# Side-chain replacements in a minibinder against an ASCH domain-containing protein

The target is an ASCH domain-containing protein.

Target sequence: MKNLQLAVKSEYFDAIKSGEKTEEYRLVNDYWWERLVGRDFDRLIITKGYPKRDDESRRIECKYRGYEIKEITHPHFGSEPVEVFSIKVEL

Starting binder sequence: QLEVDLEYFLRKLQRLERRGAPLSRRYFRRFQILLRKAVEKVRGNPRLYQAIKEALEEFERRYRGGSFSASYLIREVREVLRILRQ

In silico complex, binder last:
């Protein structure tokens, strides 16, 4: 069983848990290319920040559903369009 | 998913070619990763496996020998897509 683990900010964690947020972004760079492209994960684990072990209140686990690569403009990544992995986070 | 990633990679290379931009070494590394995953993906089909494995071996020989152009990578990505779609 192979898991992909993503740490997110508290507000994004809450939005994923409620179903309001269905995508999580990571930049298309060498690190994420190596980690995501051509890899099969069974589960996706979303954490609220970097919780200590066994803090289930800060951890969501769901089926890994893959990603889409797209171009976005988002304040978090600056004012210019950037390429991202849009990882599906539907519970 | 691999075919979708290859299509994205192809479009990116085509944009770089139109701008006349030189390709950094990272694009060859990224294609190498795609090719290695393609070999794994077709391992259960002897004919496709042989075709993709030969493409990987040829690419790695040429990659060790120097830099490549966008047009070269574009042709290679198209060939891999053609093989995977059989």
């Amino acid at each position: 069983m192979k898991n992909l683990q993503l740490a997110v900010k508290s507000e994004y964690f809450d939005a994923i848990k409620s179903g309001e947020k269905t995508e999580e972004y990571r930049l298309v760079n060498d690190y994420w290319w190596e980690r995501l492209v051509g890899r099969d994960f069974d589960r996706l684990i979303i954490t609220k920040g970097y919780p200590k072990r066994d803090d289930e209140s800060r951890r969501i686990e769901c089926k890994y559903r893959g990603y889409e690569i797209k171009e976005i403009t988002h304040p978090h990544f600056g004012s210019e369009p950037v390429e991202v992995f849009s990882i599906k986070v539907e519970l | 998913q691999l075919e979708v990633d290859l299509e994205y990679f192809l479009r990116k290379l085509q944009r770089l070619e139109r701008r006349g931009a030189p390709l950094s070494r990272r694009y060859f590394r990224r294609f190498q990763i795609l090719l290695r995953k393609a070999v794994e993906k077709v391992r259960g089909n002897p004919r496709l496996y042989q075709a993709i494995k030969e493409a990987l071996e040829e690419f790695e020989r040429r990659y060790r020998g120097g830099s490549f152009s966008a047009s070269y990578l574009i042709r290679e990505v198209r060939e891999v897509l053609r093989i995977l779609r059989q």

All structures and binding effects described here are computed, and only experiments could confirm them.

## K41H

The starting design serves as the first reference. Its Lys41, in helix 2, has no lasting contact with the target, and replacing it with histidine leaves predicted binding essentially unchanged. His41 is equally detached, which probably explains the indifference.

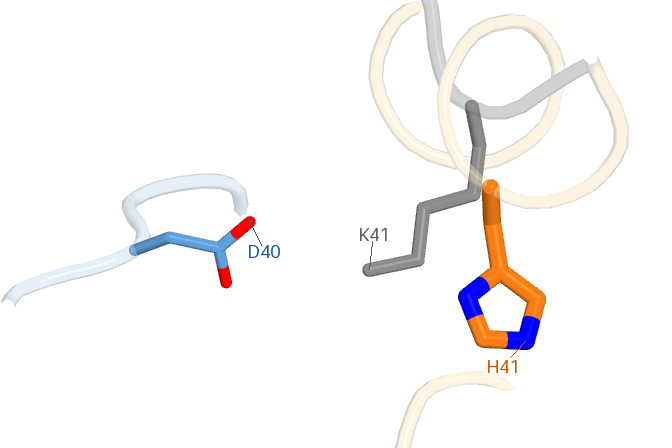
K41H near target Asp40, with the old side chain in gray, the new one in orange and the target in blue. Only one of the repeated predictions is pictured each time, with dashes for its possible hydrogen bonds; only those that persist from model to model count as bonds in the text.

## K12R

Binder Lys12, in helix 1, lies against Glu83 on a target strand and forms a salt bridge with it. With arginine here, the variant ranks level with the reference. Arg12 loses the close packing but keeps the salt bridge, suggesting that either positive side chain serves.

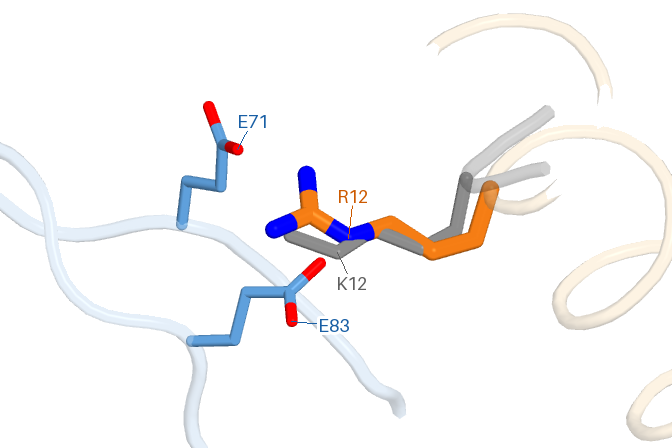
K12R with target Glu71 and Glu83.

## Q1L

The binder's N-terminal Gln1 rests on target Tyr67 and hydrogen bonds to its backbone. Predicted affinity holds steady when leucine takes its place. Leu1 makes no persistent contact, so the glutamine's interactions appear to contribute little.

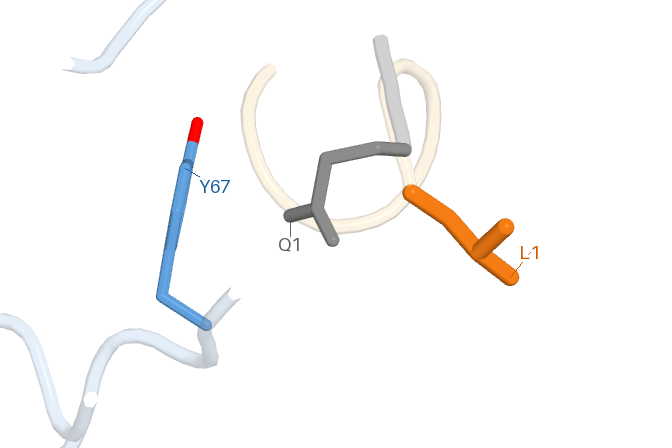
Q1L beside target Tyr67.

## Q1N

Asparagine shortens binder Gln1 while preserving the amide group found in its contact with target Tyr67. This variant is predicted to bind about as well as the reference. Asn1 also fails to engage the target, again implying that the original contact is dispensable.

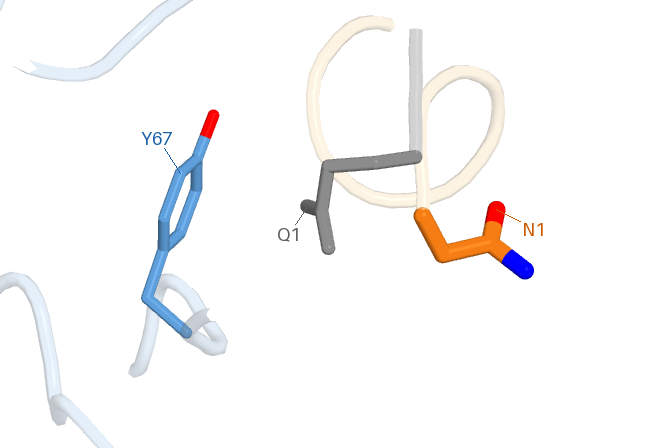
Q1N beside target Tyr67.

## R26E

Binder Arg26, in helix 2, only grazes target Asp30. Reversing its charge with glutamate has no appreciable effect on the ranking. Glu26 remains just as peripheral, probably too loosely engaged for repulsion to matter. Meanwhile, binder Arg30 switches its salt bridge from target Asp30 to Glu83.

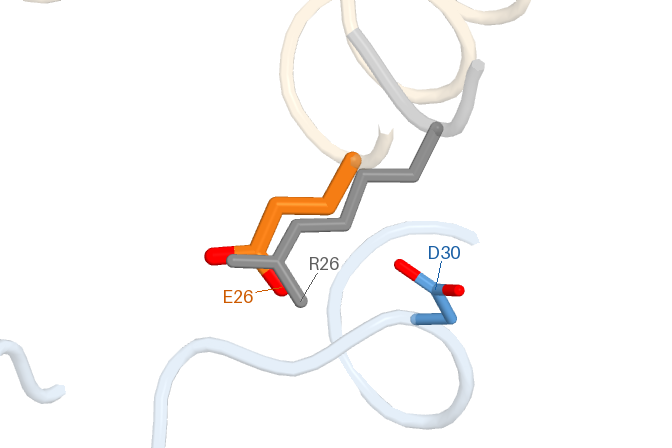
R26E near target Asp30.

## R29K

Arg29 in the binder's helix 2 forms a salt bridge with Glu34 on a target helix. Lysine gives much the same predicted binding. Lys29 preserves the pairing, so charge seems to matter more than the group carrying it.

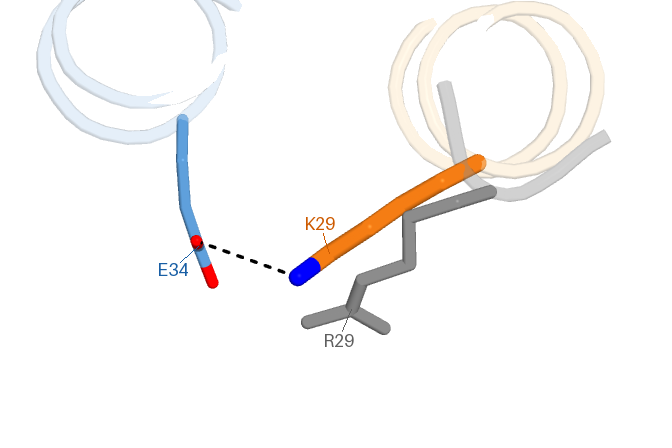
R29K with target Glu34.

## R30L

Binder Arg30, also in helix 2, pairs with target Asp30, lies against target Trp33 and shares a backbone hydrogen bond with it. Replacement by leucine makes predicted binding weaker, and the binder can no longer be placed reliably. Leucine plausibly lacks both the reach and the polar end needed to engage these residues together.

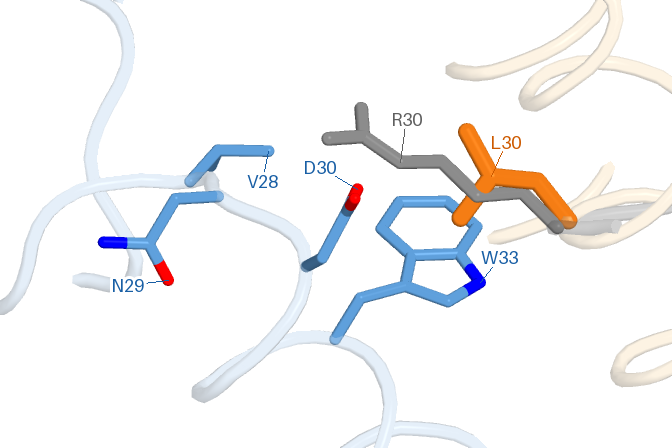
R30L laid onto the reference pose, with target Val28, Asn29, Asp30 and Trp33.

## D5W

In helix 1, binder Asp5 sits against target Tyr67 and hydrogen bonds to it. The tryptophan variant ranks far lower. No dependable binding mode emerges, perhaps because the bulky indole crowds the site and cannot accept a hydrogen bond as the carboxylate can.

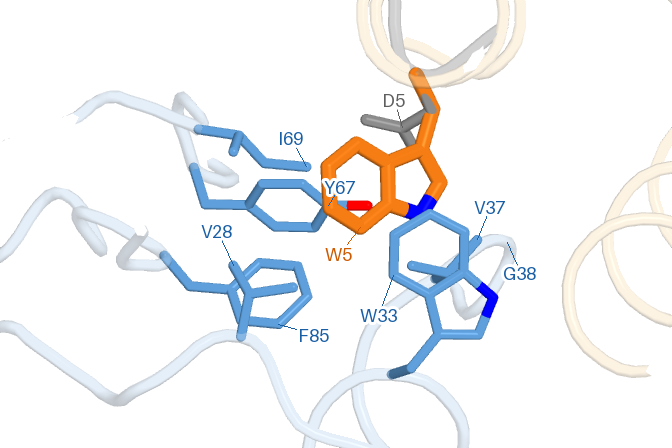
D5W laid onto the reference pose, with target residues including Trp33, Tyr67 and Ile69.

## Y8W

Binder Tyr8, in helix 1, contacts target Ile69 and hydrogen bonds to target Glu83. With tryptophan, predicted affinity rises, and this variant becomes the reference. Trp8 gives up the hydrogen bond but lies against target Trp33, Ile69 and Glu83. Its larger ring system bridges the target's helix and strands, and the added nonpolar contact probably outweighs the lost bond.

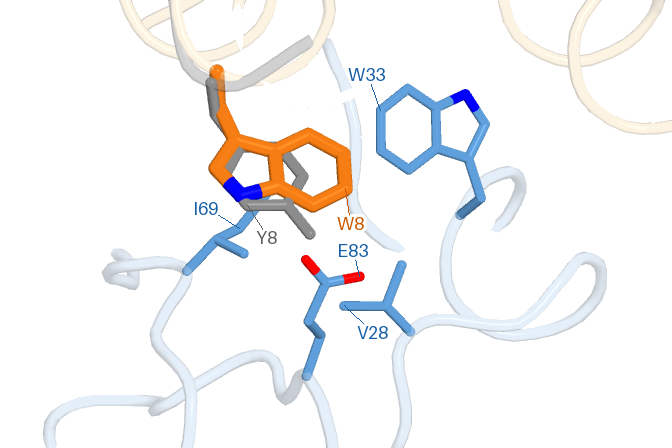
Y8W with target Val28, Trp33, Ile69 and Glu83.

## L34Q

Leu34, in the binder's helix 2, leans on target Trp33 in the new reference. Glutamine at this position is predicted to bind much more weakly. The arrangement of the complex becomes uncertain, consistent with a polar amide being a poor substitute for hydrocarbon against an aromatic ring.

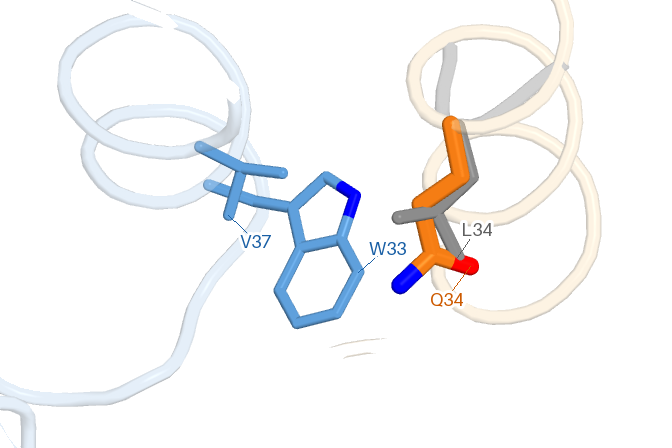
L34Q laid onto the reference pose, with target Trp33 and Val37.

## D5R

Arginine replaces binder Asp5, the short acidic residue that touches and hydrogen bonds to target Tyr67. Predicted affinity falls sharply, with no reliable placement of the binder. Like tryptophan, arginine is much larger and donates hydrogen bonds instead of accepting them, so the site may need a compact acceptor.

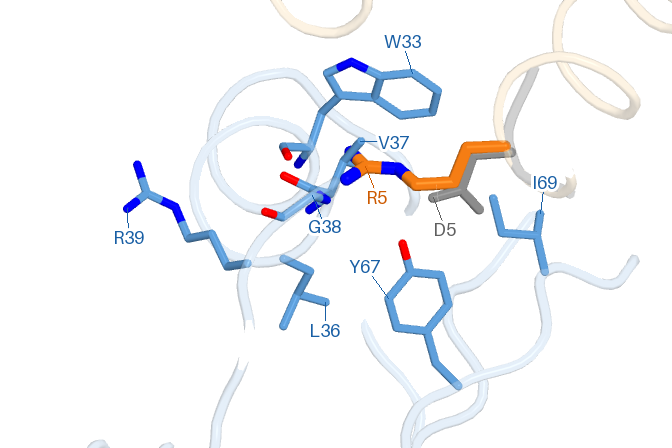
D5R laid onto the reference pose, with target residues including Val37, Arg39 and Tyr67.

## F9L

Binder Phe9, in helix 1, sets its ring against target Trp33. Exchanging it for leucine produces a variant that ranks far below the reference. Its binding geometry is unresolved, but since leucine is also hydrophobic, the size or flat shape of the ring is probably what counts.

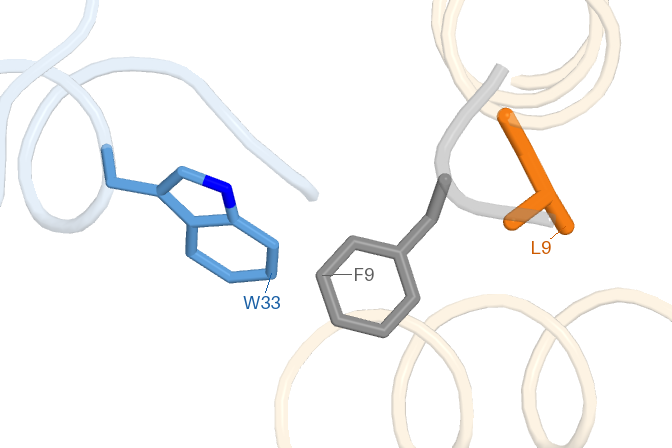
F9L with target Trp33.

## R30V

Binder Arg30 now touches target Asn29 while retaining its interactions with Asp30 and Trp33. With valine, predicted binding is much weaker, and no trustworthy complex is obtained. Valine reaches even less far than leucine, offers no polar group and is less favorable in a helix, all of which may contribute.

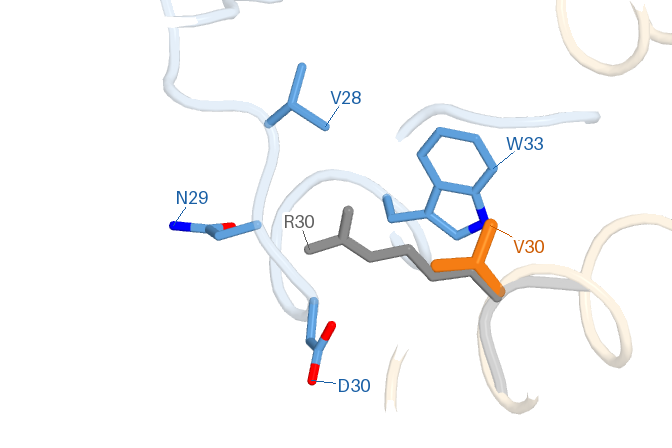
R30V laid onto the reference pose, with target Val28, Asn29, Asp30 and Trp33.

## L34R

This replacement puts arginine where binder Leu34 meets target Trp33. The variant is predicted to bind worse. The binder adopts a different pose, in which Arg34 has no stable partner on the target. Together with the glutamine result, this suggests that the original pose depends on a nonpolar side chain here.

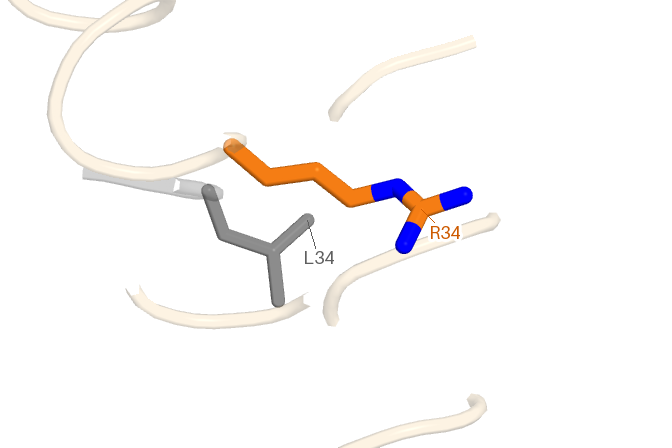
L34R with the old binder laid onto the new pose, where no target residue is close enough to be drawn.

## R30D

Aspartate replaces binder Arg30, the partner of target Asn29, Asp30 and Trp33. A large drop in predicted affinity follows, and the pose is left undetermined. The short side chain would presumably cover little of Trp33 while bringing a negative charge toward the target's own Asp30.

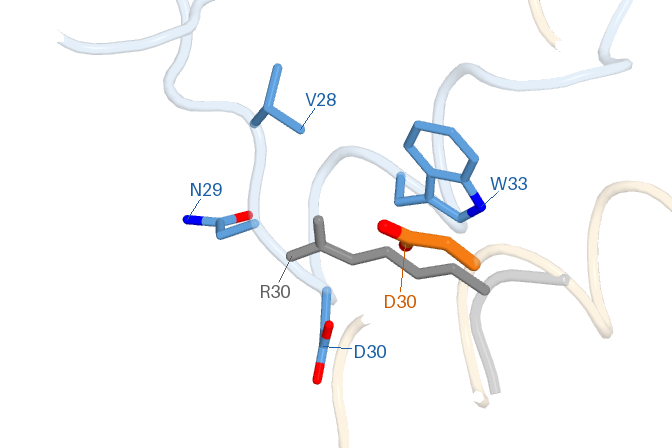
R30D laid onto the reference pose, with target Val28, Asn29, Asp30 and Trp33.

## Q1D

In the current reference, binder Gln1 touches target Tyr67 without a hydrogen bond. The aspartate variant ranks much lower and has no well-defined pose. Because leucine and asparagine are tolerated in the starting design, losing the contact is an unlikely explanation. The negative charge may be responsible, although the contacts do not show how.

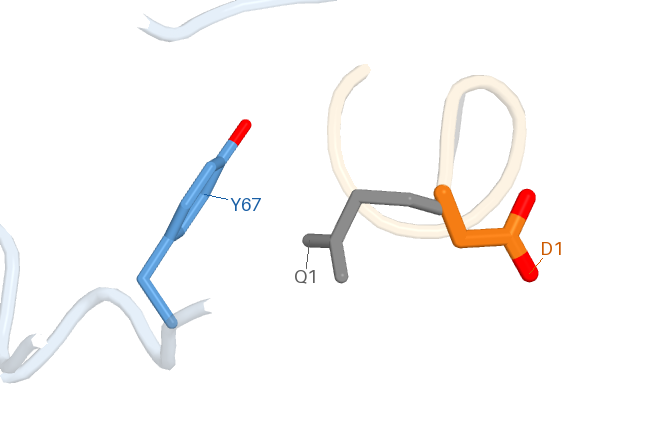
Q1D laid onto the reference pose, beside target Tyr67.

## R30W

Tryptophan replaces binder Arg30, which lies along target Asn29 and Trp33 and forms a salt bridge with Asp30. This variant is predicted to bind more tightly and becomes the reference, retaining Y8W.

Trp30 spreads across target Val28, Asn29, Asp30 and Trp33, hydrogen bonds to Asp30 and preserves the backbone hydrogen bond with Trp33. Elsewhere, binder Lys12 loses its packing against target Glu83. A positive charge is evidently optional at position 30. Arginine and tryptophan share reach, a flat surface and a hydrogen-bond donor, a combination missing from leucine, valine and aspartate, and the broader indole probably covers the site better.

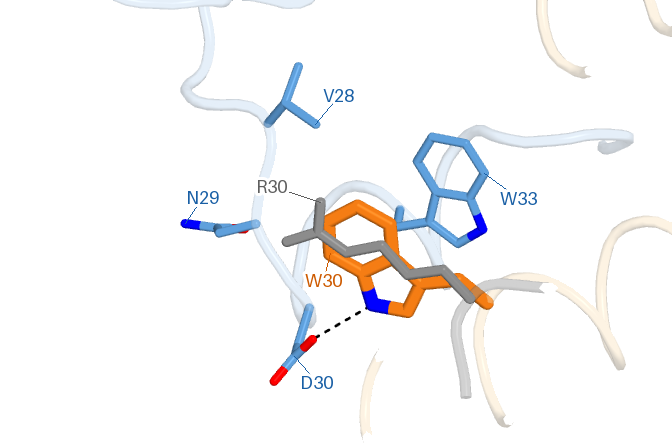
R30W with target Val28, Asn29, Asp30 and Trp33.

## Q1M

Methionine replaces binder Gln1, which still rests against target Tyr67. The variant ranks higher, so Q1M joins Y8W and R30W in the reference. Met1 contacts the same tyrosine. Its flexible, nonpolar chain may suit the ring better than an amide does, while reaching it more readily than branched leucine. The leucine comparison is indirect, as it comes from an earlier reference.

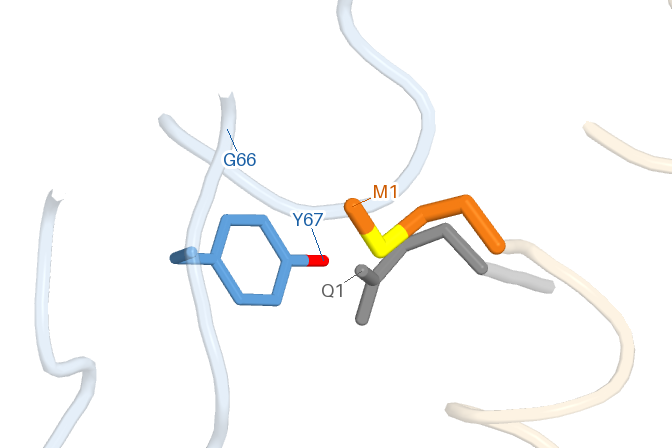
Q1M with target Gly66 and Tyr67.

## R26I

Binder Arg26 now lies against target Asp30 and forms a salt bridge with it. Isoleucine makes predicted binding far weaker. Ile26 still touches Asp30 but cannot pair with its charge. Binder Arg29 takes up that pairing, while binder Phe9 loses contact with target Trp33.

The cost may therefore reflect a wider disturbance of the interface as well as the lost bridge. The tolerance of R26E belongs to a design in which Arg26 is only marginally involved, suggesting that the value of a residue can shift as its neighbors change.

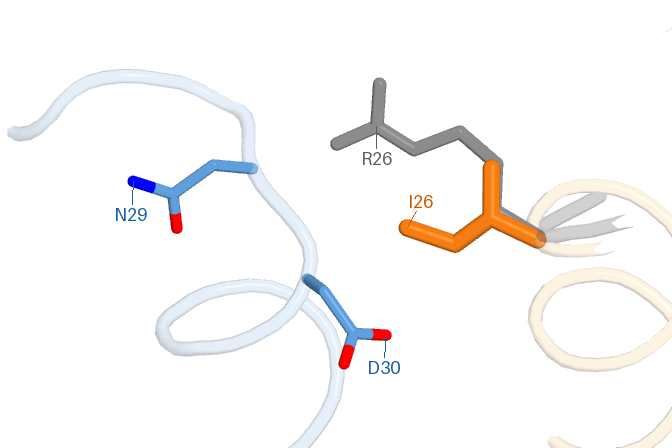
R26I with target Asn29 and Asp30.

## What the target favors

The best design combines Q1M, Y8W and R30W. It ranks far higher than the starting design, and its interface is predicted with confidence.

Final binder sequence: MLEVDLEWFLRKLQRLERRGAPLSRRYFRWFQILLRKAVEKVRGNPRLYQAIKEALEEFERRYRGGSFSASYLIREVREVLRILRQ

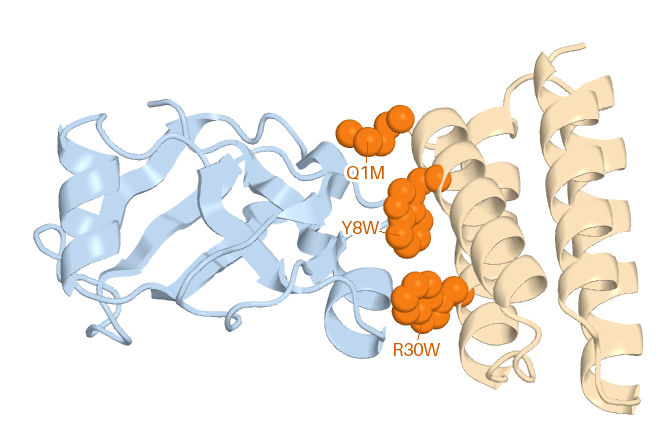
The final complex, with the target in pale blue, the binder in pale orange and the side chains that differ from the start as orange spheres.

The predictions favor a binder that surrounds target Trp33 with aromatic and nonpolar side chains. Binder Trp8 and Trp30 provide broad surfaces that also reach target Val28, with Trp30 adding a hydrogen bond to target Asp30. Phe9 and Leu34 of the binder support this cluster, as does the untested Ile33. At target Tyr67, the preferred partners are a compact hydrogen-bond acceptor, Asp5, and a flexible nonpolar residue, Met1.

Around this core, the modelled interface pairs positive binder residues with target acids: Lys12 and Arg15 with Glu83, Arg26 with Asp30, and Arg29 with Glu34. Lysine and arginine appear interchangeable at binder positions 12 and 29, while position 41 seems to contribute little.

The predictions argue against aspartate at binder position 1, bulky residues at 5, leucine in place of the ring at 9, aliphatic or acidic residues at 30, and polar or charged residues at 34. They also favor keeping Arg26 once it is paired with target Asp30.